# Substitutions in a minibinder against a DUF4279 domain-containing protein

The target was a DUF4279 domain-containing protein from Pseudomonadota.

Target sequence: MGGPFNRLFFELNISGDDLDPDEITEILGVVPDLCYRKDDERPRGSQYYKTGGWDLQSGEVLLSNGGTGEAEFEKWVQSLPVEKAAWTIIQERFTVRVRLIGYTDQWNADFVVSPTAIVELANRGLPLMIEPFLSLDEPDA

Starting binder sequence: GSRFKVIARAFRVGDRAHVFYKIRDKKTGKLYGGHIEQPDVEDALALANSEQYDPDEVFDILIEFAEKNSPKQYARLKRIRQ

Backbone model:
Amino acid sequence: MGGPFNRLFFELNISGDDLDPDEITEILGVVPDLCYRKDDERPRGSQYYKTGGWDLQSGEVLLSNGGTGEAEFEKWVQSLPVEKAAWTIIQERFTVRVRLIGYTDQWNADFVVSPTAIVELANRGLPLMIEPFLSLDEPDA
Amino acid sequence: GSRFKVIARAFRVGDRAHVFYKIRDKKTGKLYGGHIEQPDVEDALALANSEQYDPDEVFDILIEFAEKNSPKQYARLKRIRQ
């Protein structure tokens, strides 16, 4: 028997070698939460970013009682720029992914993508990437 | 390649960040996962897109974050890497 993810986040990620974050911001009309150009200095590890990047993050999703994040994901997708032409221009040059990121310490977690969210993604031409993170090998503190 | 496949993601949560990770040991097939709180948000967000790093570099960064912030995760990550 499953339940909701313990922690849930949504993210729109755009990446590519020639990515200019200011250009993406202008095309979409939305300021990113994180952006960089290829060869910008990284804070840690290797010295420079391998590609450009441009990311919007939902923040941690606060679930209502009994909710699994279905309504929250639908609302978040609906908040993304609607113009397919803008997304088409970007996707000609860059990789775009909508990430649905869940963390659980239980053997099973459920998530339902609403028909509305599916349609809204399809109308924008945006692929969905589902990324579960599991921690089953050590008990919580 | 690397012995490990390592994926991490990082998100701002208030005045801090949370870094989630999953590690596959290609030698044994074992899978591991966890997360680490990091008060230094800019430093943590370097791992928002872990593909910008080689897997061994991601592992090194996770160990460094754990050493500073989570003795439990530090011991665990060091054990996995052995």

All structures and outcomes described here were computed predictions of the interface, not measurements.

## Arginine in place of Phe20

With arginine in place of binder Phe20, the design was predicted to bind far more weakly than the start. The phenylalanine, on the second strand, had rested against target Arg7, Phe9, Tyr103 and Phe133. Arginine yielded no reliable pose, probably because its charge suited this largely aromatic patch poorly.

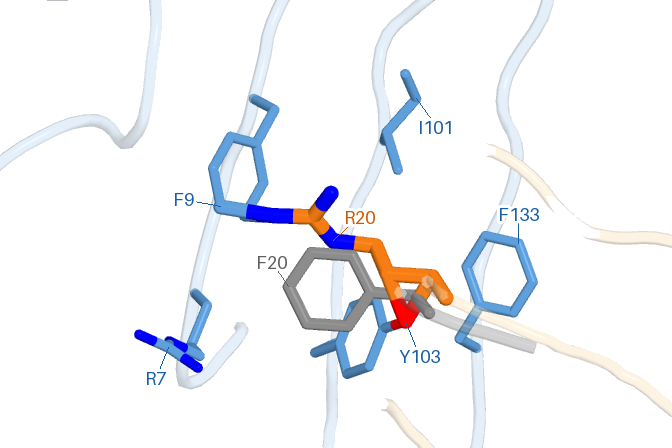
Arginine in place of binder Phe20 near target Arg7, Phe9, Tyr103 and Phe133, with the old side chain gray, the new one orange and target residues blue. Only one of the repeated predictions is pictured each time, with dashes for its possible hydrogen bonds; the discussion ignores those that don't recur across predictions.

## Histidine in place of Tyr53

Histidine in place of the binder's loop residue Tyr53 scored below the start. Tyrosine had lain against target Arg42 and Arg44, whereas histidine packed only against Arg42. It also hydrogen-bonded to that arginine, but binder Glu57 lost its salt bridge there.

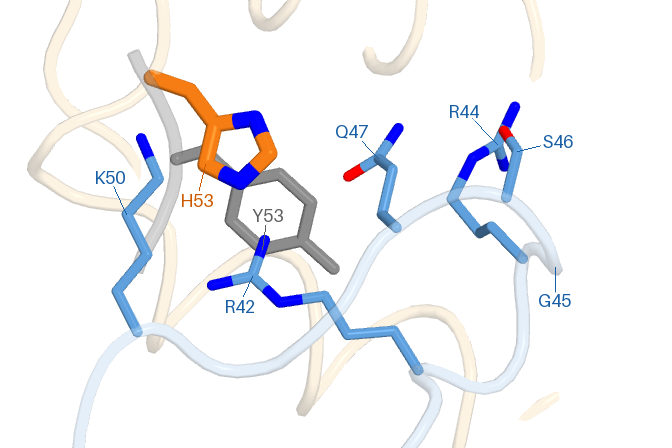
Histidine in place of binder Tyr53, near target Arg42 and Arg44.

## Serine in place of Glu57, tryptophan in place of Ile61

Predicted binding was weaker with serine in place of Glu57 and tryptophan in place of Ile61, both on the binder's second helix. Serine gave up the salt bridge to target Arg42, tryptophan leaned on that arginine instead of Arg44, and the pose shifted. Either substitution could have been responsible.

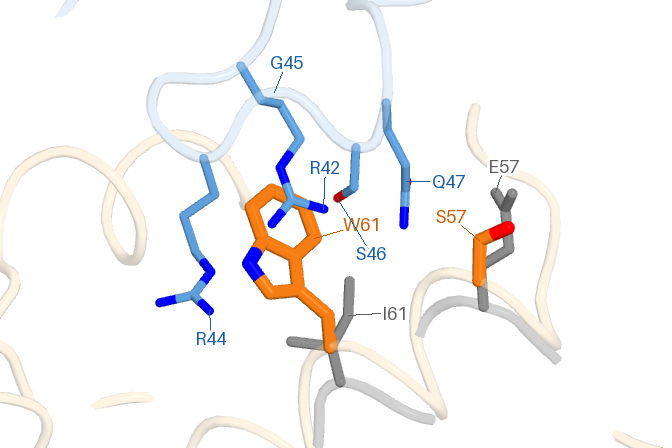
Serine in place of binder Glu57 and tryptophan in place of Ile61, near target Arg42, Arg44 and Gln47.

## Arginine in place of His35

Arginine in place of His35, on the binder's third strand, was computed to be favorable, and this design became the running best. It preserved histidine's contact with target Tyr103 and also lay against target Arg7, while binder Phe11 gained contact with target Glu11. The added packing may have outweighed the repulsion between the arginines.

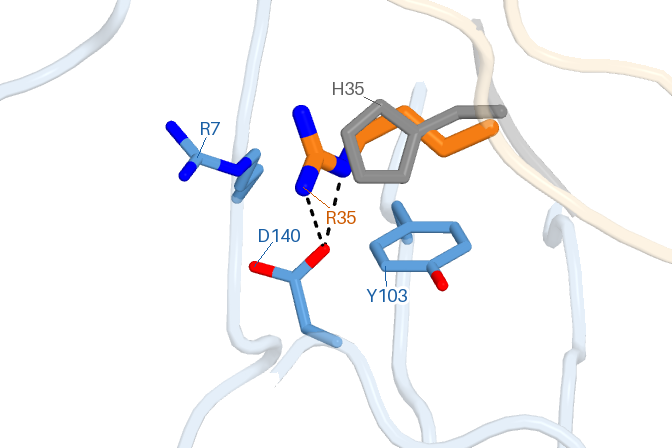
Arginine in place of binder His35, near target Arg7 and Tyr103.

## Arginine in place of Phe20, alongside Arg35

Arginine in place of binder Phe20, now with Arg35 present, scored far below the running best. Again no dependable pose emerged, suggesting that phenylalanine's fit against the target's aromatic residues anchored the complex.

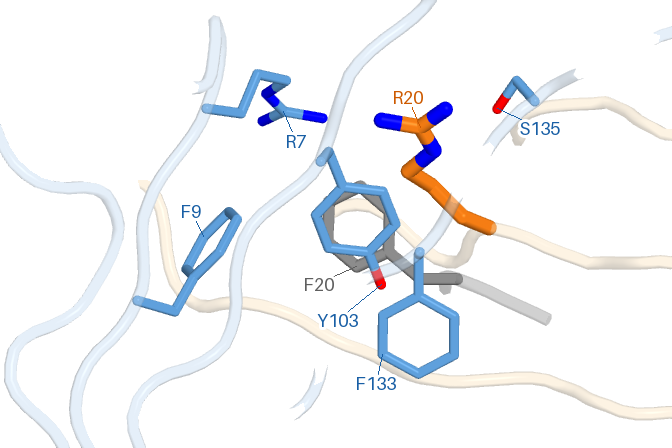
Arginine in place of binder Phe20, near target Arg7, Phe9, Tyr103 and Phe133.

## Glutamine in place of Ala10, aspartate in place of Glu57

A design with glutamine in place of binder Ala10 and aspartate in place of Glu57 was predicted to bind much more weakly. The first-strand backbone hydrogen bond from position 10 to target Gln57 disappeared. Aspartate kept the negative charge but, perhaps being too short, lost the salt bridge to target Arg42. The two effects could not be separated.

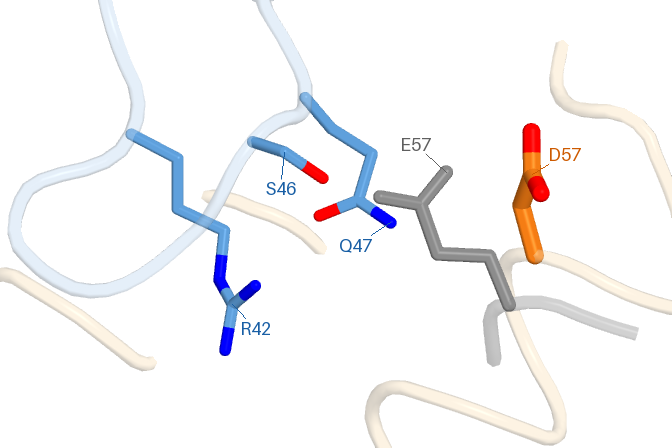
Aspartate in place of binder Glu57, near target Arg42 and Gln47.

## Valine in place of Tyr53

Valine in place of binder Tyr53 was computed to be unfavorable. Both residues packed against target Arg42, so the contacts alone did not explain this. Since histidine had also scored lower, tyrosine's larger ring may have covered the arginine best.

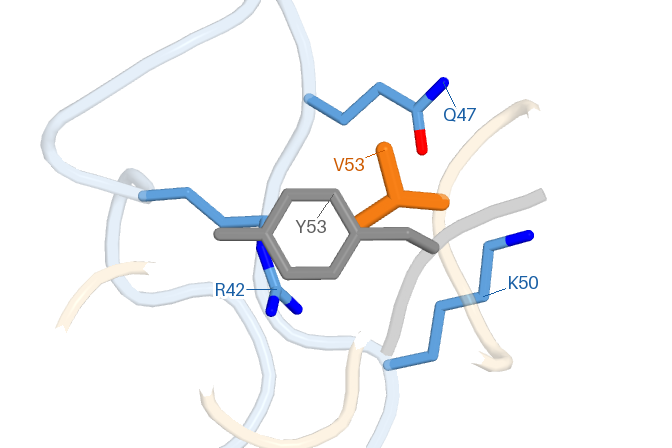
Valine in place of binder Tyr53, near target Arg42 and Lys50.

## Tyrosine in place of Arg12, methionine in place of Glu51

Together, tyrosine in place of binder Arg12 and methionine in place of Glu51 scored far below the running best. Position 12, on the first strand, only grazed the target with either residue. In the loop, methionine forfeited glutamate's salt bridge to target Arg99, and binder contacts with target Gln57 also lapsed. Both losses were plausible causes.

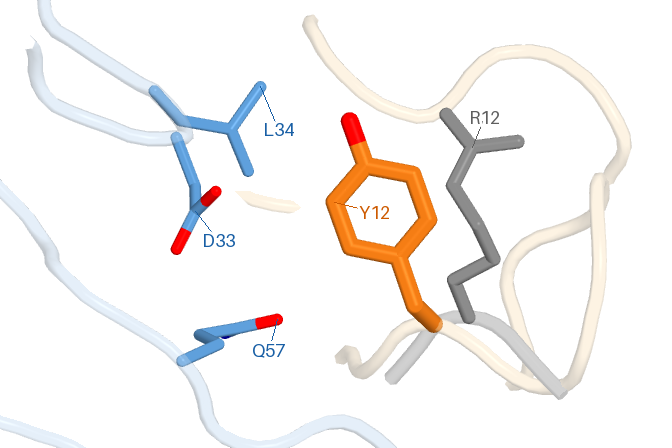
Tyrosine in place of binder Arg12, near target Asp33, Leu34 and Gln57.

## Leucine in place of Arg9, threonine in place of Lys22

Predicted binding was much weaker with leucine in place of Arg9 and threonine in place of Lys22, on the binder's first and second strands. Leucine packed against target Arg99, Ile101 and Phe133, removing a like-charge pairing with Arg99 but also the salt bridge to Glu131. Threonine still touched target Phe133 but lacked lysine's hydrogen bond to the Pro132 backbone. Greasy contact apparently did not make up for the polar losses.

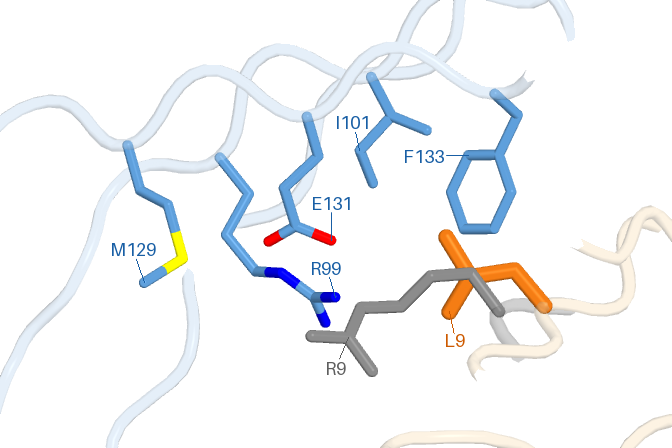
Leucine in place of binder Arg9, near target Arg99, Ile101, Glu131 and Phe133.

## Valine in place of Lys22

On its own, valine in place of binder Lys22 was computed to be strongly unfavorable, and the pose became uncertain. Like threonine, valine is short and branched, so the site probably needed lysine's reach to lie along target Phe133 and bond to the Pro132 backbone.

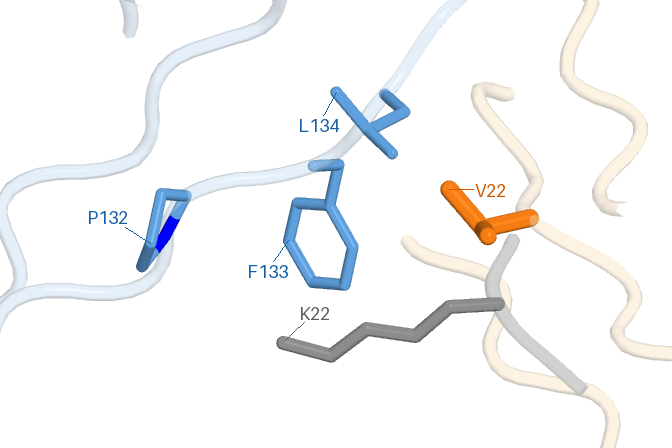
Valine in place of binder Lys22, near target Pro132 and Phe133.

## Valine in place of Ile7

Valine in place of Ile7, on the binder's first strand, scored far below the running best. It still met target Phe133, although binder Gly33 lost its backbone hydrogen bond to target Ser135 and binder Phe11 left target Glu11. These changes only partly explained so large a penalty for removing one carbon.

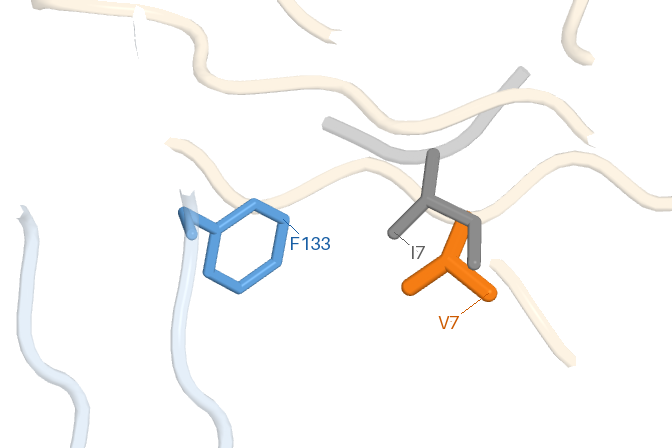
Valine in place of binder Ile7, beside target Phe133.

## Proline in place of Asn49

Proline in place of the binder's loop residue Asn49 left predicted binding essentially unchanged and was not kept. Hydrogen bonds to target Tyr36, Asp55 and Arg99 gave way to packing against Leu34 and Tyr36. That packing, or a new salt bridge between binder Arg79 and target Glu138, may have compensated.

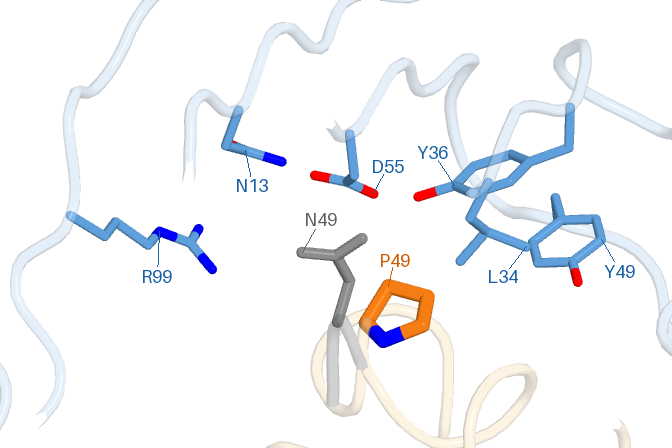
Proline in place of binder Asn49, near target Leu34, Tyr36, Asp55 and Arg99.

## Valine in place of Gln73

With valine in place of Gln73, on the binder's third helix, the design was predicted to bind more tightly and became the running best. Neither residue contacted the target consistently, so the effect was presumably indirect. Binder Gly33 exchanged its hydrogen bond to target Ser135 for backbone pairing with Leu136, and binder Gln52 and Tyr53 gained contact with target Tyr36 and Arg44, respectively.

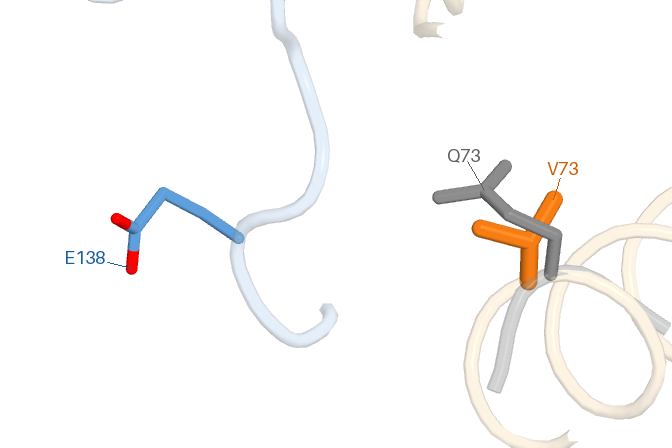
Valine in place of binder Gln73, near target Glu138.

## Valine in place of His18, proline in place of Ala46

Valine in place of binder His18 and proline in place of Ala46 together scored above the running best, and both were carried forward. On the second strand, valine met target Phe9, a natural hydrophobic partner, whereas histidine had touched Arg7. On the first helix, proline retained alanine's contact with target Pro43 but not Arg44. Binder Tyr21 and Gly33 also gained hydrogen bonds to target Asp137. Neither substitution could be credited alone.

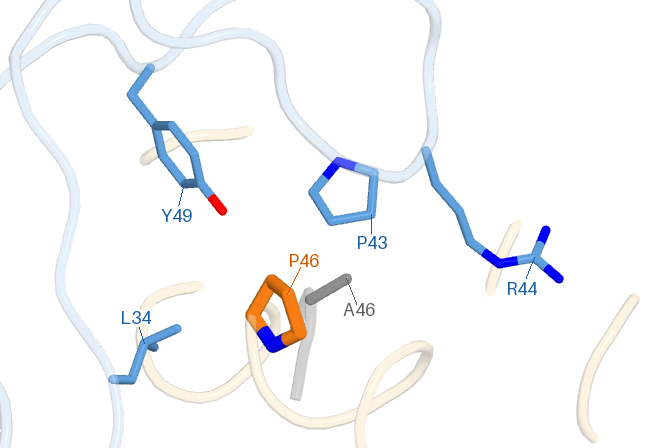
Proline in place of binder Ala46, near target Pro43 and Arg44.

## Leucine in place of Asn49

Predicted binding was weaker with leucine in place of binder Asn49. Leucine packed against target Asn13 and Tyr36 but could not reproduce asparagine's hydrogen bonds to them or to Asp55 and Arg99. Because proline had been tolerated, those bonds were probably not the whole explanation; binder Gln52 also lost its packing against target Tyr36 and Tyr49.

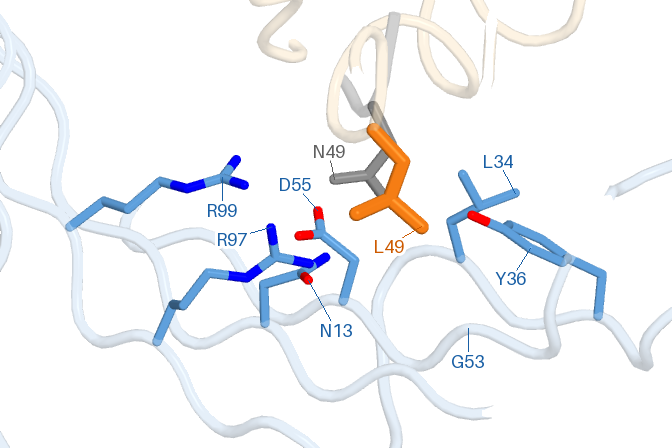
Leucine in place of binder Asn49, near target Asn13, Tyr36, Asp55 and Arg99.

## Methionine in place of Leu31, tyrosine in place of Ile61

Methionine in place of binder Leu31, combined with tyrosine in place of Ile61, was computed to be highly unfavorable. The local contacts gave little explanation: position 31, on the third strand, still skimmed target Leu136, and position 61 still lay against target Arg44. However, binder Tyr21 and Gly33 lost their hydrogen bonds to target Asp137.

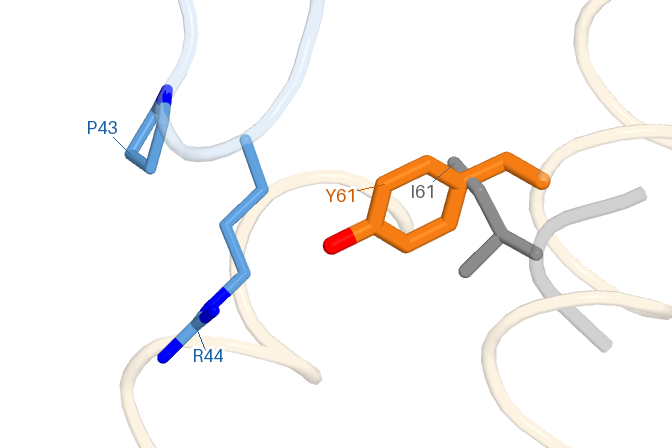
Tyrosine in place of binder Ile61, near target Pro43 and Arg44.

## What the target favored

The best design carried Val18, Arg35, Pro46 and Val73, and was predicted to bind far more tightly than the start.

Final binder sequence: GSRFKVIARAFRVGDRAVVFYKIRDKKTGKLYGGRIEQPDVEDALPLANSEQYDPDEVFDILIEFAEKNSPKVYARLKRIRQ

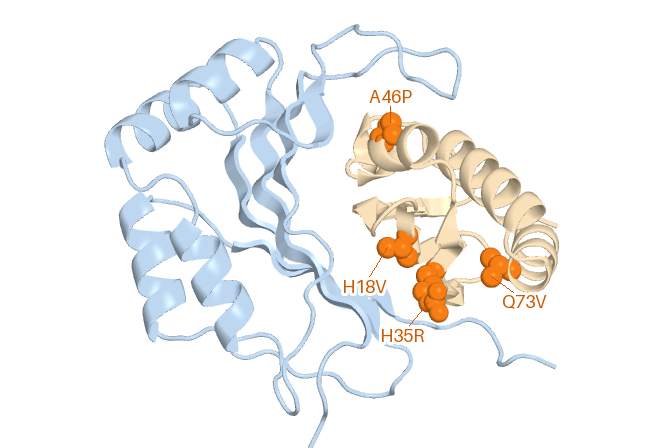
The final complex, with the target pale blue, the binder pale orange and side chains that differ from the start as orange spheres.

The predictions favored hydrophobic binder residues against target Phe9, Ile101, Tyr103 and Phe133, notably Phe20 and Ile7, joined by Phe11 and Val18. Around them, long basic side chains suited binder positions 22 and 35, and probably 9. Backbone hydrogen bonds to target Gln57, Leu136 and Asp137 accompanied this packing.

At the target's Arg42 and Arg44 loop, the preferred binder presented Tyr53 and Ile61 beside acidic residues such as Glu57. Binder position 49 accepted asparagine or proline, while valine at 73 helped without steady contact.

The predictions argued against arginine at binder position 20, leucine at 49 and smaller side chains at 7, 22 and 53. Shortening Glu57, removing the charge at 9 or 51 and placing an aromatic ring at 61 also appeared best avoided, although these were tested only in paired substitutions.